Side-chain swaps in a minibinder against a Branchiibius peptidase C51 domain-containing protein

Target sequence: MSRRSLLAVGLAATALLAGCSDTPTASQTFPALPTASTSATQLRVVTVAREQFEHPQSATTYSQGVDEAWCADFVSWVMKTAGTPLRNPNSGGWRIPGVYTLQDYFTKAGRFHRGGSAYRPAIGDVVMYDAPNRWGNHTNLVVSTSGDSFTTVGGNQPGGITVTTQNVTDAGILGYGSLPRS

Starting binder, 70 residues: MDFERDPYFSEFRDYYRERFPNVDEDNAFEAARFLIRRLRRLFGDDDSYEGRSRRTLDALIREYRRFDRR

Modelled complex:
Amino acid sequence: MSRRSLLAVGLAATALLAGCSDTPTASQTFPALPTASTSATQLRVVTVAREQFEHPQSATTYSQGVDEAWCADFVSWVMKTAGTPLRNPNSGGWRIPGVYTLQDYFTKAGRFHRGGSAYRPAIGDVVMYDAPNRWGNHTNLVVSTSGDSFTTVGGNQPGGITVTTQNVTDAGILGYGSLPRS
Amino acid sequence: MDFERDPYFSEFRDYYRERFPNVDEDNAFEAARFLIRRLRRLFGDDDSYEGRSRRTLDALIREYRRFDRR
Repeated sequence: MSRRSLLAVGLAATALLAGCSDTPTASQTFPALPTASTSATQLRVVTVAREQFEHPQSATTYSQGVDEAWCADFVSWVMKTAGTPLRNPNSGGWRIPGVYTLQDYFTKAGRFHRGGSAYRPAIGDVVMYDAPNRWGNHTNLVVSTSGDSFTTVGGNQPGGITVTTQNVTDAGILGYGSLPRS
Repeated sequence: MDFERDPYFSEFRDYYRERFPNVDEDNAFEAARFLIRRLRRLFGDDDSYEGRSRRTLDALIREYRRFDRR
């Protein structure tokens, strides 16, 4: 009687206690690094992203000192550090500090894949979001996939650099920018 | 779409830089690009002054500069 009552209340109470409003959905662990069916470039990108998740630097490291939203700066920095730098169409440099310019870059490179299509994210993809997505105008790096679910790491999220799981059917996915393939 | 060829690109970039004089050229470019794309989404390709009002621009700038992603 008391044991069943305490366990039921304890489990519900544990869920309620863990349910402080807006407990981060972010994972405290980075997905296992892929080994099969993963290119060297994909592995370098995920390895760099993992290093930043485990040992985050200041936002201004990624933004080159600019006080700005830094999700795209983080993506740019990881790509540069992994040896596959993006190219900002404005400056020609590796830092693309905005989601719409990321989309334009991938589109002009022939590597933009529209959200809601049959395309499924791959490891190393840059996922780009806009309203009505819960992040709004934002971007993350894909580091794990499983069916229609995928896991990303991103900067400028609650907690800084965090890992989250999401679904290809989530609203407001502009699309995915893929790594170059040869 | 080539947002740099929008007739208001330079005006929006300059307006943003006036508001935030410590941003770099890349950031001001991004802000102008964001404003143009958001205005076209909200108002279509119409060049009406309603889409370019200071009130509308300032509201979009606040959205662009949001650091909290909740």

The starting binder lays its second helix across the target. Binder D26, N27, F29 and E30 meet a mostly loop-built surface that includes target V66, E68, N90, S91 and P97. Further along, binder R33, F34, R37 and R38 surround target Y100, and R38 and R41 pair with target D130. Two binder loops add contacts, D24 with target R95 and F67 with target E68 and A69. All structures and binding outcomes here are computed, not measured.

Each trial is compared with the baseline, the best design up to that point.

Trial 1. Three swaps in the second helix, F to I at position 29, R to A at position 33 and R to K at position 38, give what is expected to be a stronger binder. I29 rests against target N90 as F29 does. A33 keeps contact with target Y100 but gives up the arginine's contacts with T101 and D104, including a salt bridge. K38 preserves the salt bridge to target D130 without the hydrogen bond to Y100. The pose shifts, bringing binder E30 against Y100 and costing binder D26 its hydrogen bond to N90. Smaller side chains may let the helix settle better, though no single swap can be credited. All three carry forward.

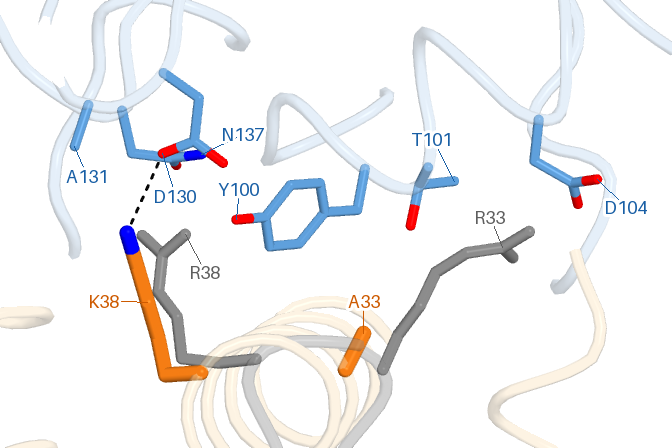
R to A at position 33 and R to K at position 38 near target Y100, T101, D104 and D130, with old side chains gray, new ones orange and target residues blue. These views use one predicted model apiece and draw its polar contacts as dashes; the description keeps to bonds found in a majority of the models.

Trial 2. With M to Q at position 1, the design is expected to be a stronger binder. The methionine only grazes target D104, and the glutamine makes no lasting contact, so local contacts don't explain the gain. The pose does move, and binder N27 picks up packing against target V66. Q1 joins the baseline.

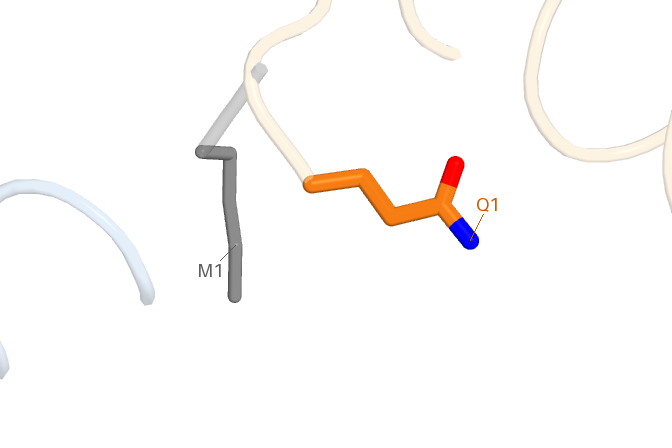
M to Q at position 1, with the old binder laid onto the new pose and no target residue close enough to draw.

Trial 3. Combining E to T at position 30 with R to W at position 41 is expected to make a much weaker binder, with no reliable pose. In the baseline, binder E30 lies against target P97, G98 and Y100 and hydrogen bonds to the backbone of V99, Y100 and T101, as well as the T101 side chain. Exposed backbone NH groups at the start of a helix suit a carboxylate, and threonine is shorter and uncharged. Binder R41 by now only brushes target A131 and P132, so position 30 is the likelier cause.

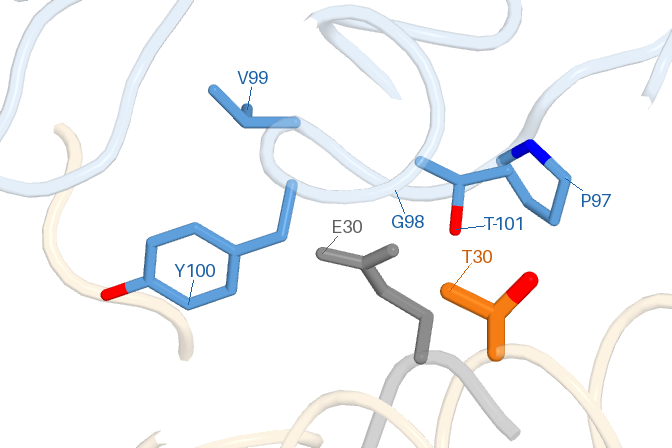
E to T at position 30, with target P97, G98, V99, Y100 and T101.

Trial 4. After N to Y at position 27, the design is expected to be a much weaker binder, and it cannot be placed with confidence. Binder N27, early in the second helix, fits against target V66 and E68 and hydrogen bonds to E68. A tyrosine ring is probably too bulky to take the place of that compact amide.

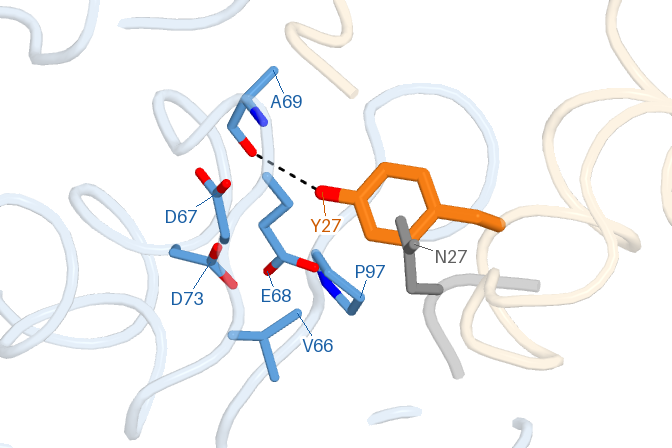
N to Y at position 27, beside target V66, D67, E68 and A69.

Trial 5. The swaps D to A at position 24, E to L at position 30 and R to F at position 70 are together expected to give a much weaker binder. It adopts a different pose in which none of the three holds a target contact. Alanine cannot replace the salt bridge from binder D24 to target R95, although it removes a like-charge approach to E68. Leucine cannot make the hydrogen bonds of E30, while R70 has only glancing contacts to lose. Either acid could account for the drop.

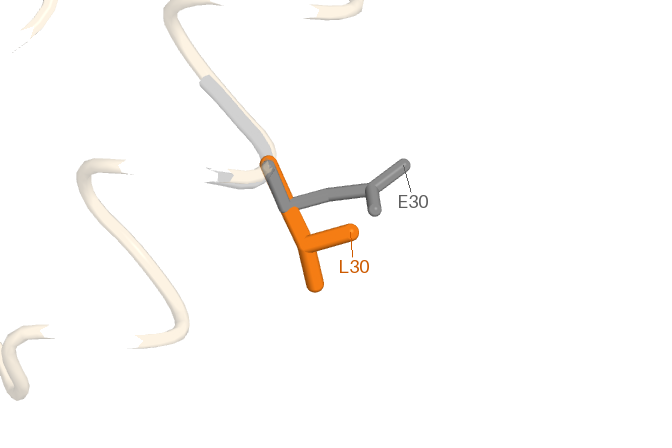
E to L at position 30, with the old binder laid onto the new pose and no target residue near enough to show.

Trial 6. P to A at position 21, R to Y at position 65 and R to V at position 70 yield a design expected to be a much weaker binder, without a trustworthy pose. Binder R65, in the third helix, forms a salt bridge with target D67 that tyrosine cannot keep. The loop residues P21 and R70 merely skim the target. The lost charge pair is a plausible cause, but it is not tested alone.

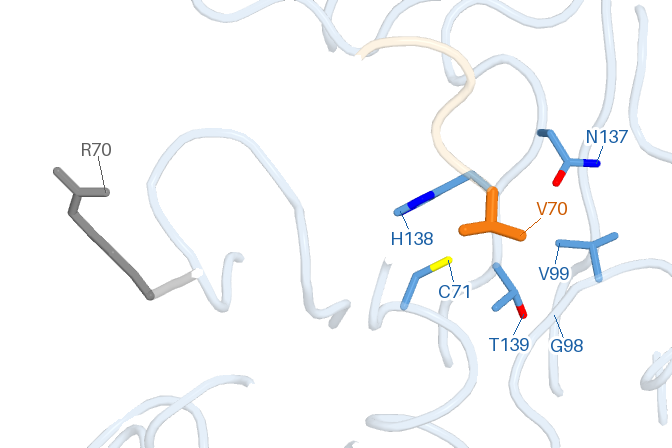
R to V at position 70, with the variant laid onto the earlier pose near target C71, G98, V99 and H138.

Trial 7. With A to G at position 33 and L to A at position 42, expect a much weaker binder in the model. G33 hardly reaches target Y100, where alanine packs, and position 42 has no stable target contact either way. As the pose shifts, binder R70 gains a backbone hydrogen bond to target A59, but three contacts go: binder N22 with D67, D24 with V66 and E30 with P97. Glycine and the loss of a leucine could each loosen the second helix.

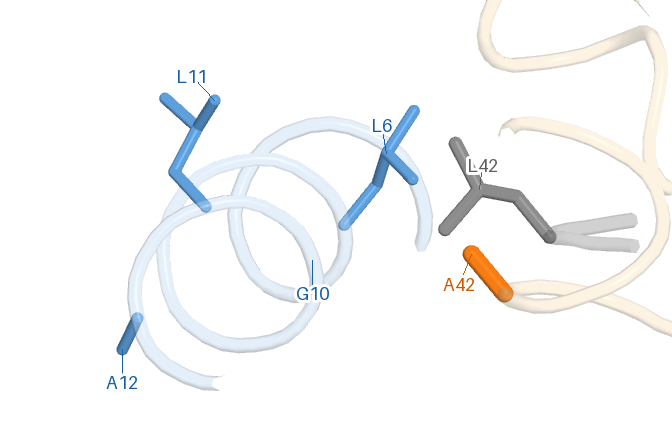
L to A at position 42, with target L6, G10, L11 and A12.

Trial 8. Pairing D to T at position 26 with D to M at position 68 is expected to produce a much weaker binder, whose placement is uncertain. Binder D26 hydrogen bonds to target S91 and sits against P97, and a branched, neutral threonine may fit there poorly. Binder D68, in the terminal loop, bonds to target W70 and N156 through its backbone, which methionine could in principle still do. That points tentatively to position 26.

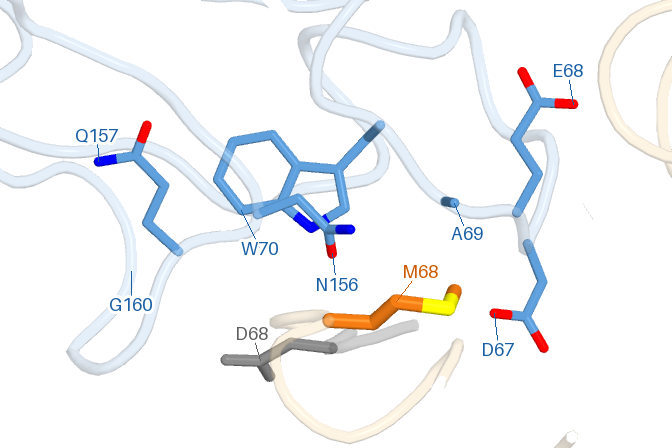
D to M at position 68, near target A69, W70, N156 and Q157.

Trial 9. On its own, D to H at position 26 is expected to make a much weaker binder. The pose changes, and H26 has no consistent contact in place of the aspartate's with target S91 and P97. This spot seems to need a small, charged hydrogen bond acceptor, which would also fit the threonine result.

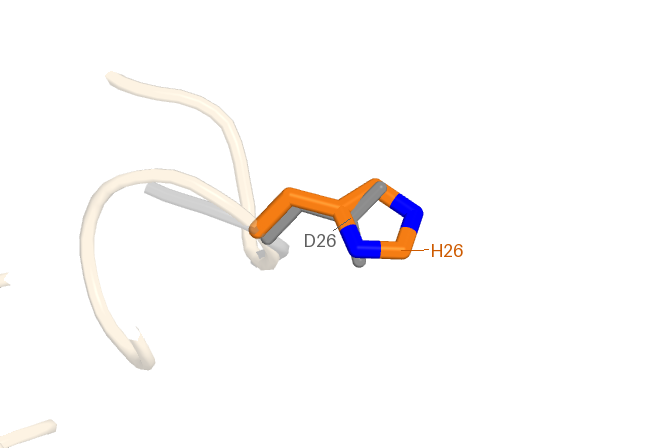
D to H at position 26, with the old binder laid onto the new pose and no target residue within drawing range.

Trial 10. E to T at position 30, now with L to V at position 42, is expected to be a much weaker binder and has no dependable pose. L42 is not a regular part of the interface, so the obvious loss is the glutamate's bonding to target V99, Y100 and T101. The resemblance to trial 3 supports that reading, although valine may also weaken the helix.

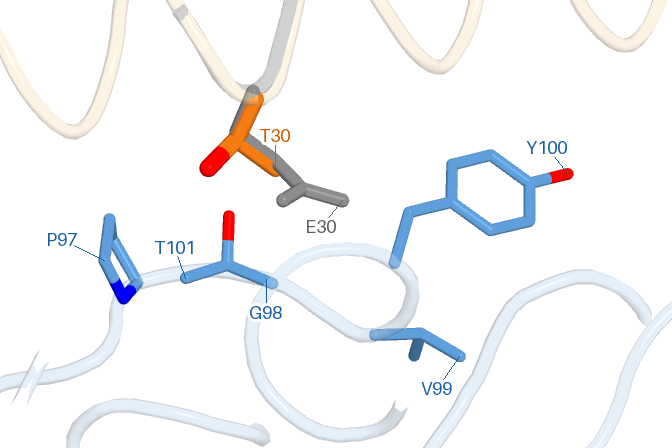
E to T at position 30, with the variant laid onto the earlier pose beside target P97 through T101.

Trial 11. A design with N to K at position 22, D to H at position 26 and R to H at position 70 is expected to be a much weaker binder, and no convincing pose emerges. Binder N22 shares a backbone hydrogen bond with target D67, and R70 makes only fleeting contact. Since H26 alone is already very costly, this says little about the other two swaps.

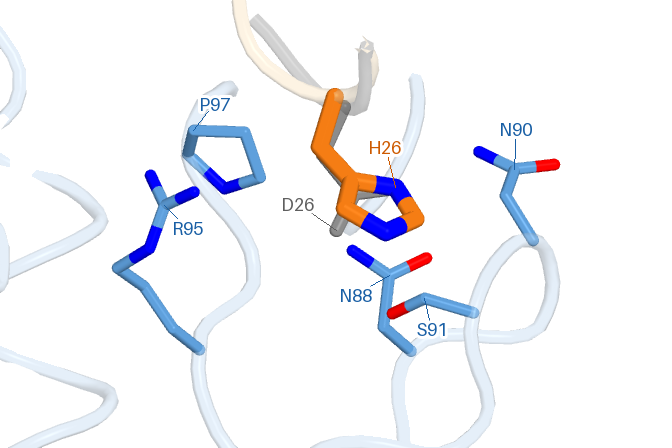
D to H at position 26, with the variant laid onto the earlier pose near target N90, S91, R95 and P97.

Trial 12. F to I at position 67 is expected to leave a much weaker binder, with its pose in doubt. The phenylalanine, in the binder's terminal loop, lies across target D67, E68 and A69. Isoleucine is also hydrophobic, so what matters is probably the reach and flat face of the ring.

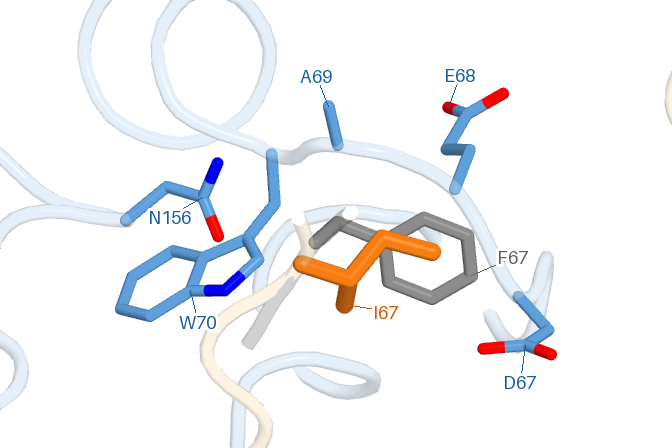
F to I at position 67, against target D67, E68 and A69.

Trial 13. With K to P at position 38, the design is expected to be a much weaker binder and lacks a credible pose. Proline cannot form the lysine's salt bridge to target D130. It also has no backbone NH and probably kinks the second helix, so charge and structure cannot be separated here.

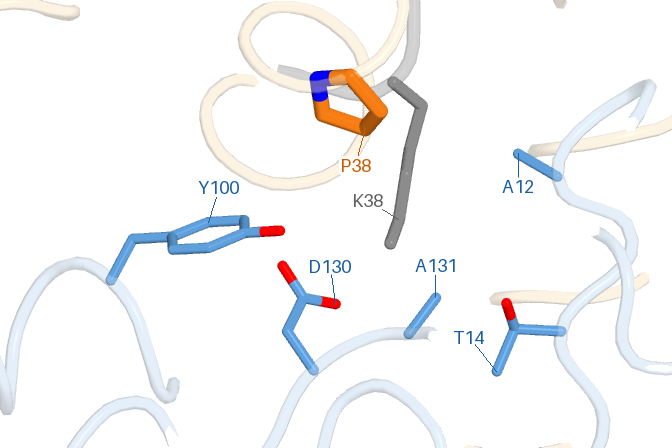
K to P at position 38, with the variant laid onto the earlier pose near target Y100, D130 and A131.

Trial 14. V to A at position 23 together with A to K at position 33 is expected to be a stronger binder. K33 keeps the packing on target Y100 and adds a hydrogen bond to T101, while A23 drops the valine's faint contact with V66 and D67. In the shifted pose, binder N22 trades its backbone-to-backbone bond for side-chain hydrogen bonds to the backbone of target G65 and D67, and packs against V66. Binder D24 leaves V66 and moves away from the like-charged E68. Either swap may be responsible, and both enter the baseline.

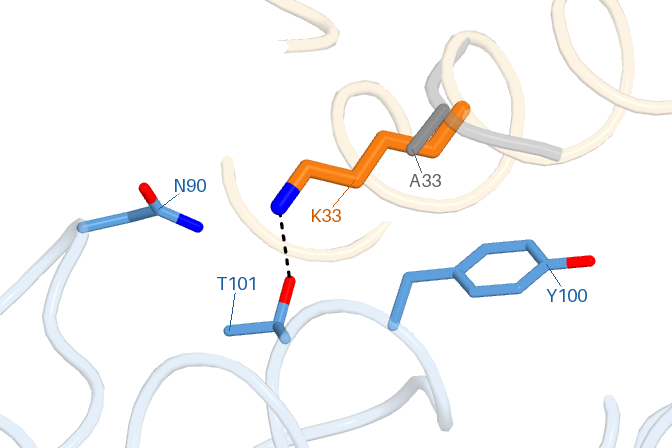
A to K at position 33, with target N90, Y100 and T101.

Trial 15. The swap E to Q at position 30 is expected to give a much weaker binder. Q30 retains contact with target G98 but loses P97 and the hydrogen bond to T101. The pose shifts, and binder N22 loses its new contacts. Glutamine is nearly the same size as glutamate, so the carboxylate itself appears to matter, consistent with the threonine and leucine variants.

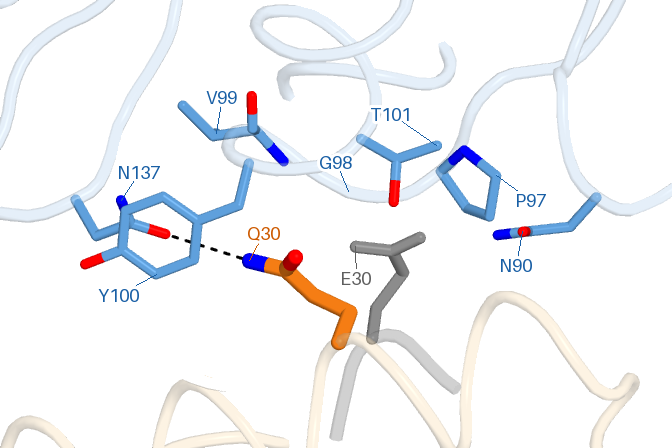
E to Q at position 30, among target P97, G98, Y100 and T101.

Trial 16. R to D at position 70 is expected to make a much weaker binder, one that cannot be positioned reliably. The binder's last residue only brushes target G159 and G160, so its contacts don't explain the loss. Reversing the charge may matter, but the neutral replacements here all come with other swaps and cannot settle that.

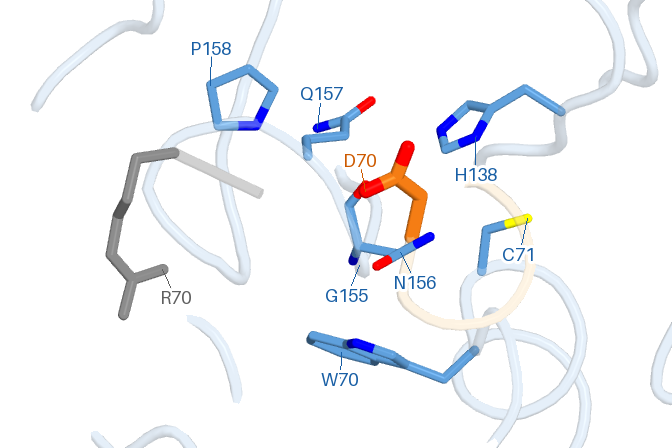
R to D at position 70, with the variant laid onto the earlier pose near target W70, H138, N156 and Q157.

Trial 17. With D to S at position 68, the design is expected to be about as strong a binder as the baseline. S68 keeps the backbone hydrogen bond to target N156 and adds one to W70. Because these bonds use the main chain, the acidic side chain seems dispensable. The baseline keeps D68.

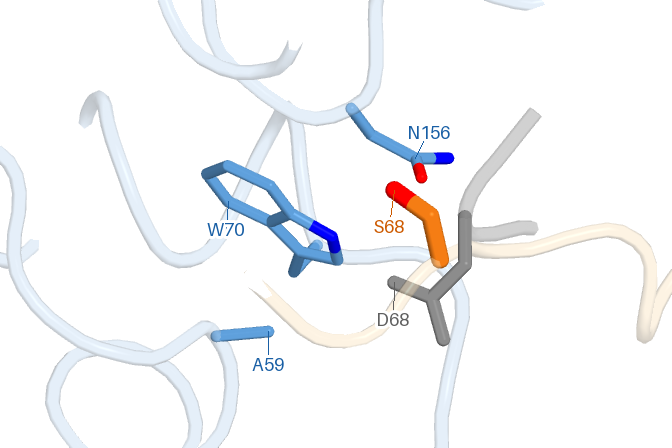
D to S at position 68, with target A59, W70 and N156.

The best design overall comes from trial 14 and differs from the start at Q1, A23, I29, K33 and K38. It is expected to be a much stronger binder than the starting design, and its interface is predicted with confidence.

Final binder: QDFERDPYFSEFRDYYRERFPNADEDNAIEAAKFLIRKLRRLFGDDDSYEGRSRRTLDALIREYRRFDRR

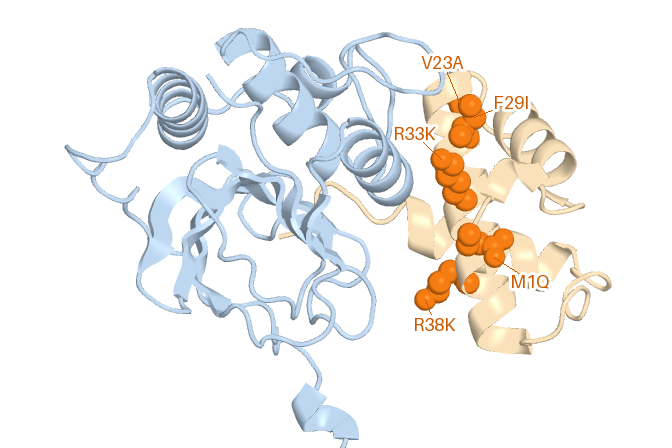
The whole final complex, with the target pale blue, the binder pale orange and side chains that differ from the start as orange spheres.

For this target, the predictions favor a binder helix with precisely placed polar groups: glutamate at position 30 for target P97, G98 and T101, aspartate at 26 for S91 and P97, and compact asparagine at 27 for V66 and E68. They also favor an aromatic ring at binder position 67 over target D67 to A69. Each of these positions suffers badly from a single swap.

With less direct support, the predictions favor lysine at binder position 33 for target Y100 and T101, asparagine at 22 for the G65 to D67 loop, and an acid at 24 for R95. A positive residue facing target D130 also fits, and in the final model binder R37 supplies it. Binder position 68 accepts serine as well as aspartate. The changes they disfavor are neutralizing E30, putting rings at 26 or 27, replacing the ring at 67 with isoleucine, placing an acid at 70, and introducing proline or, less certainly, glycine into the second helix.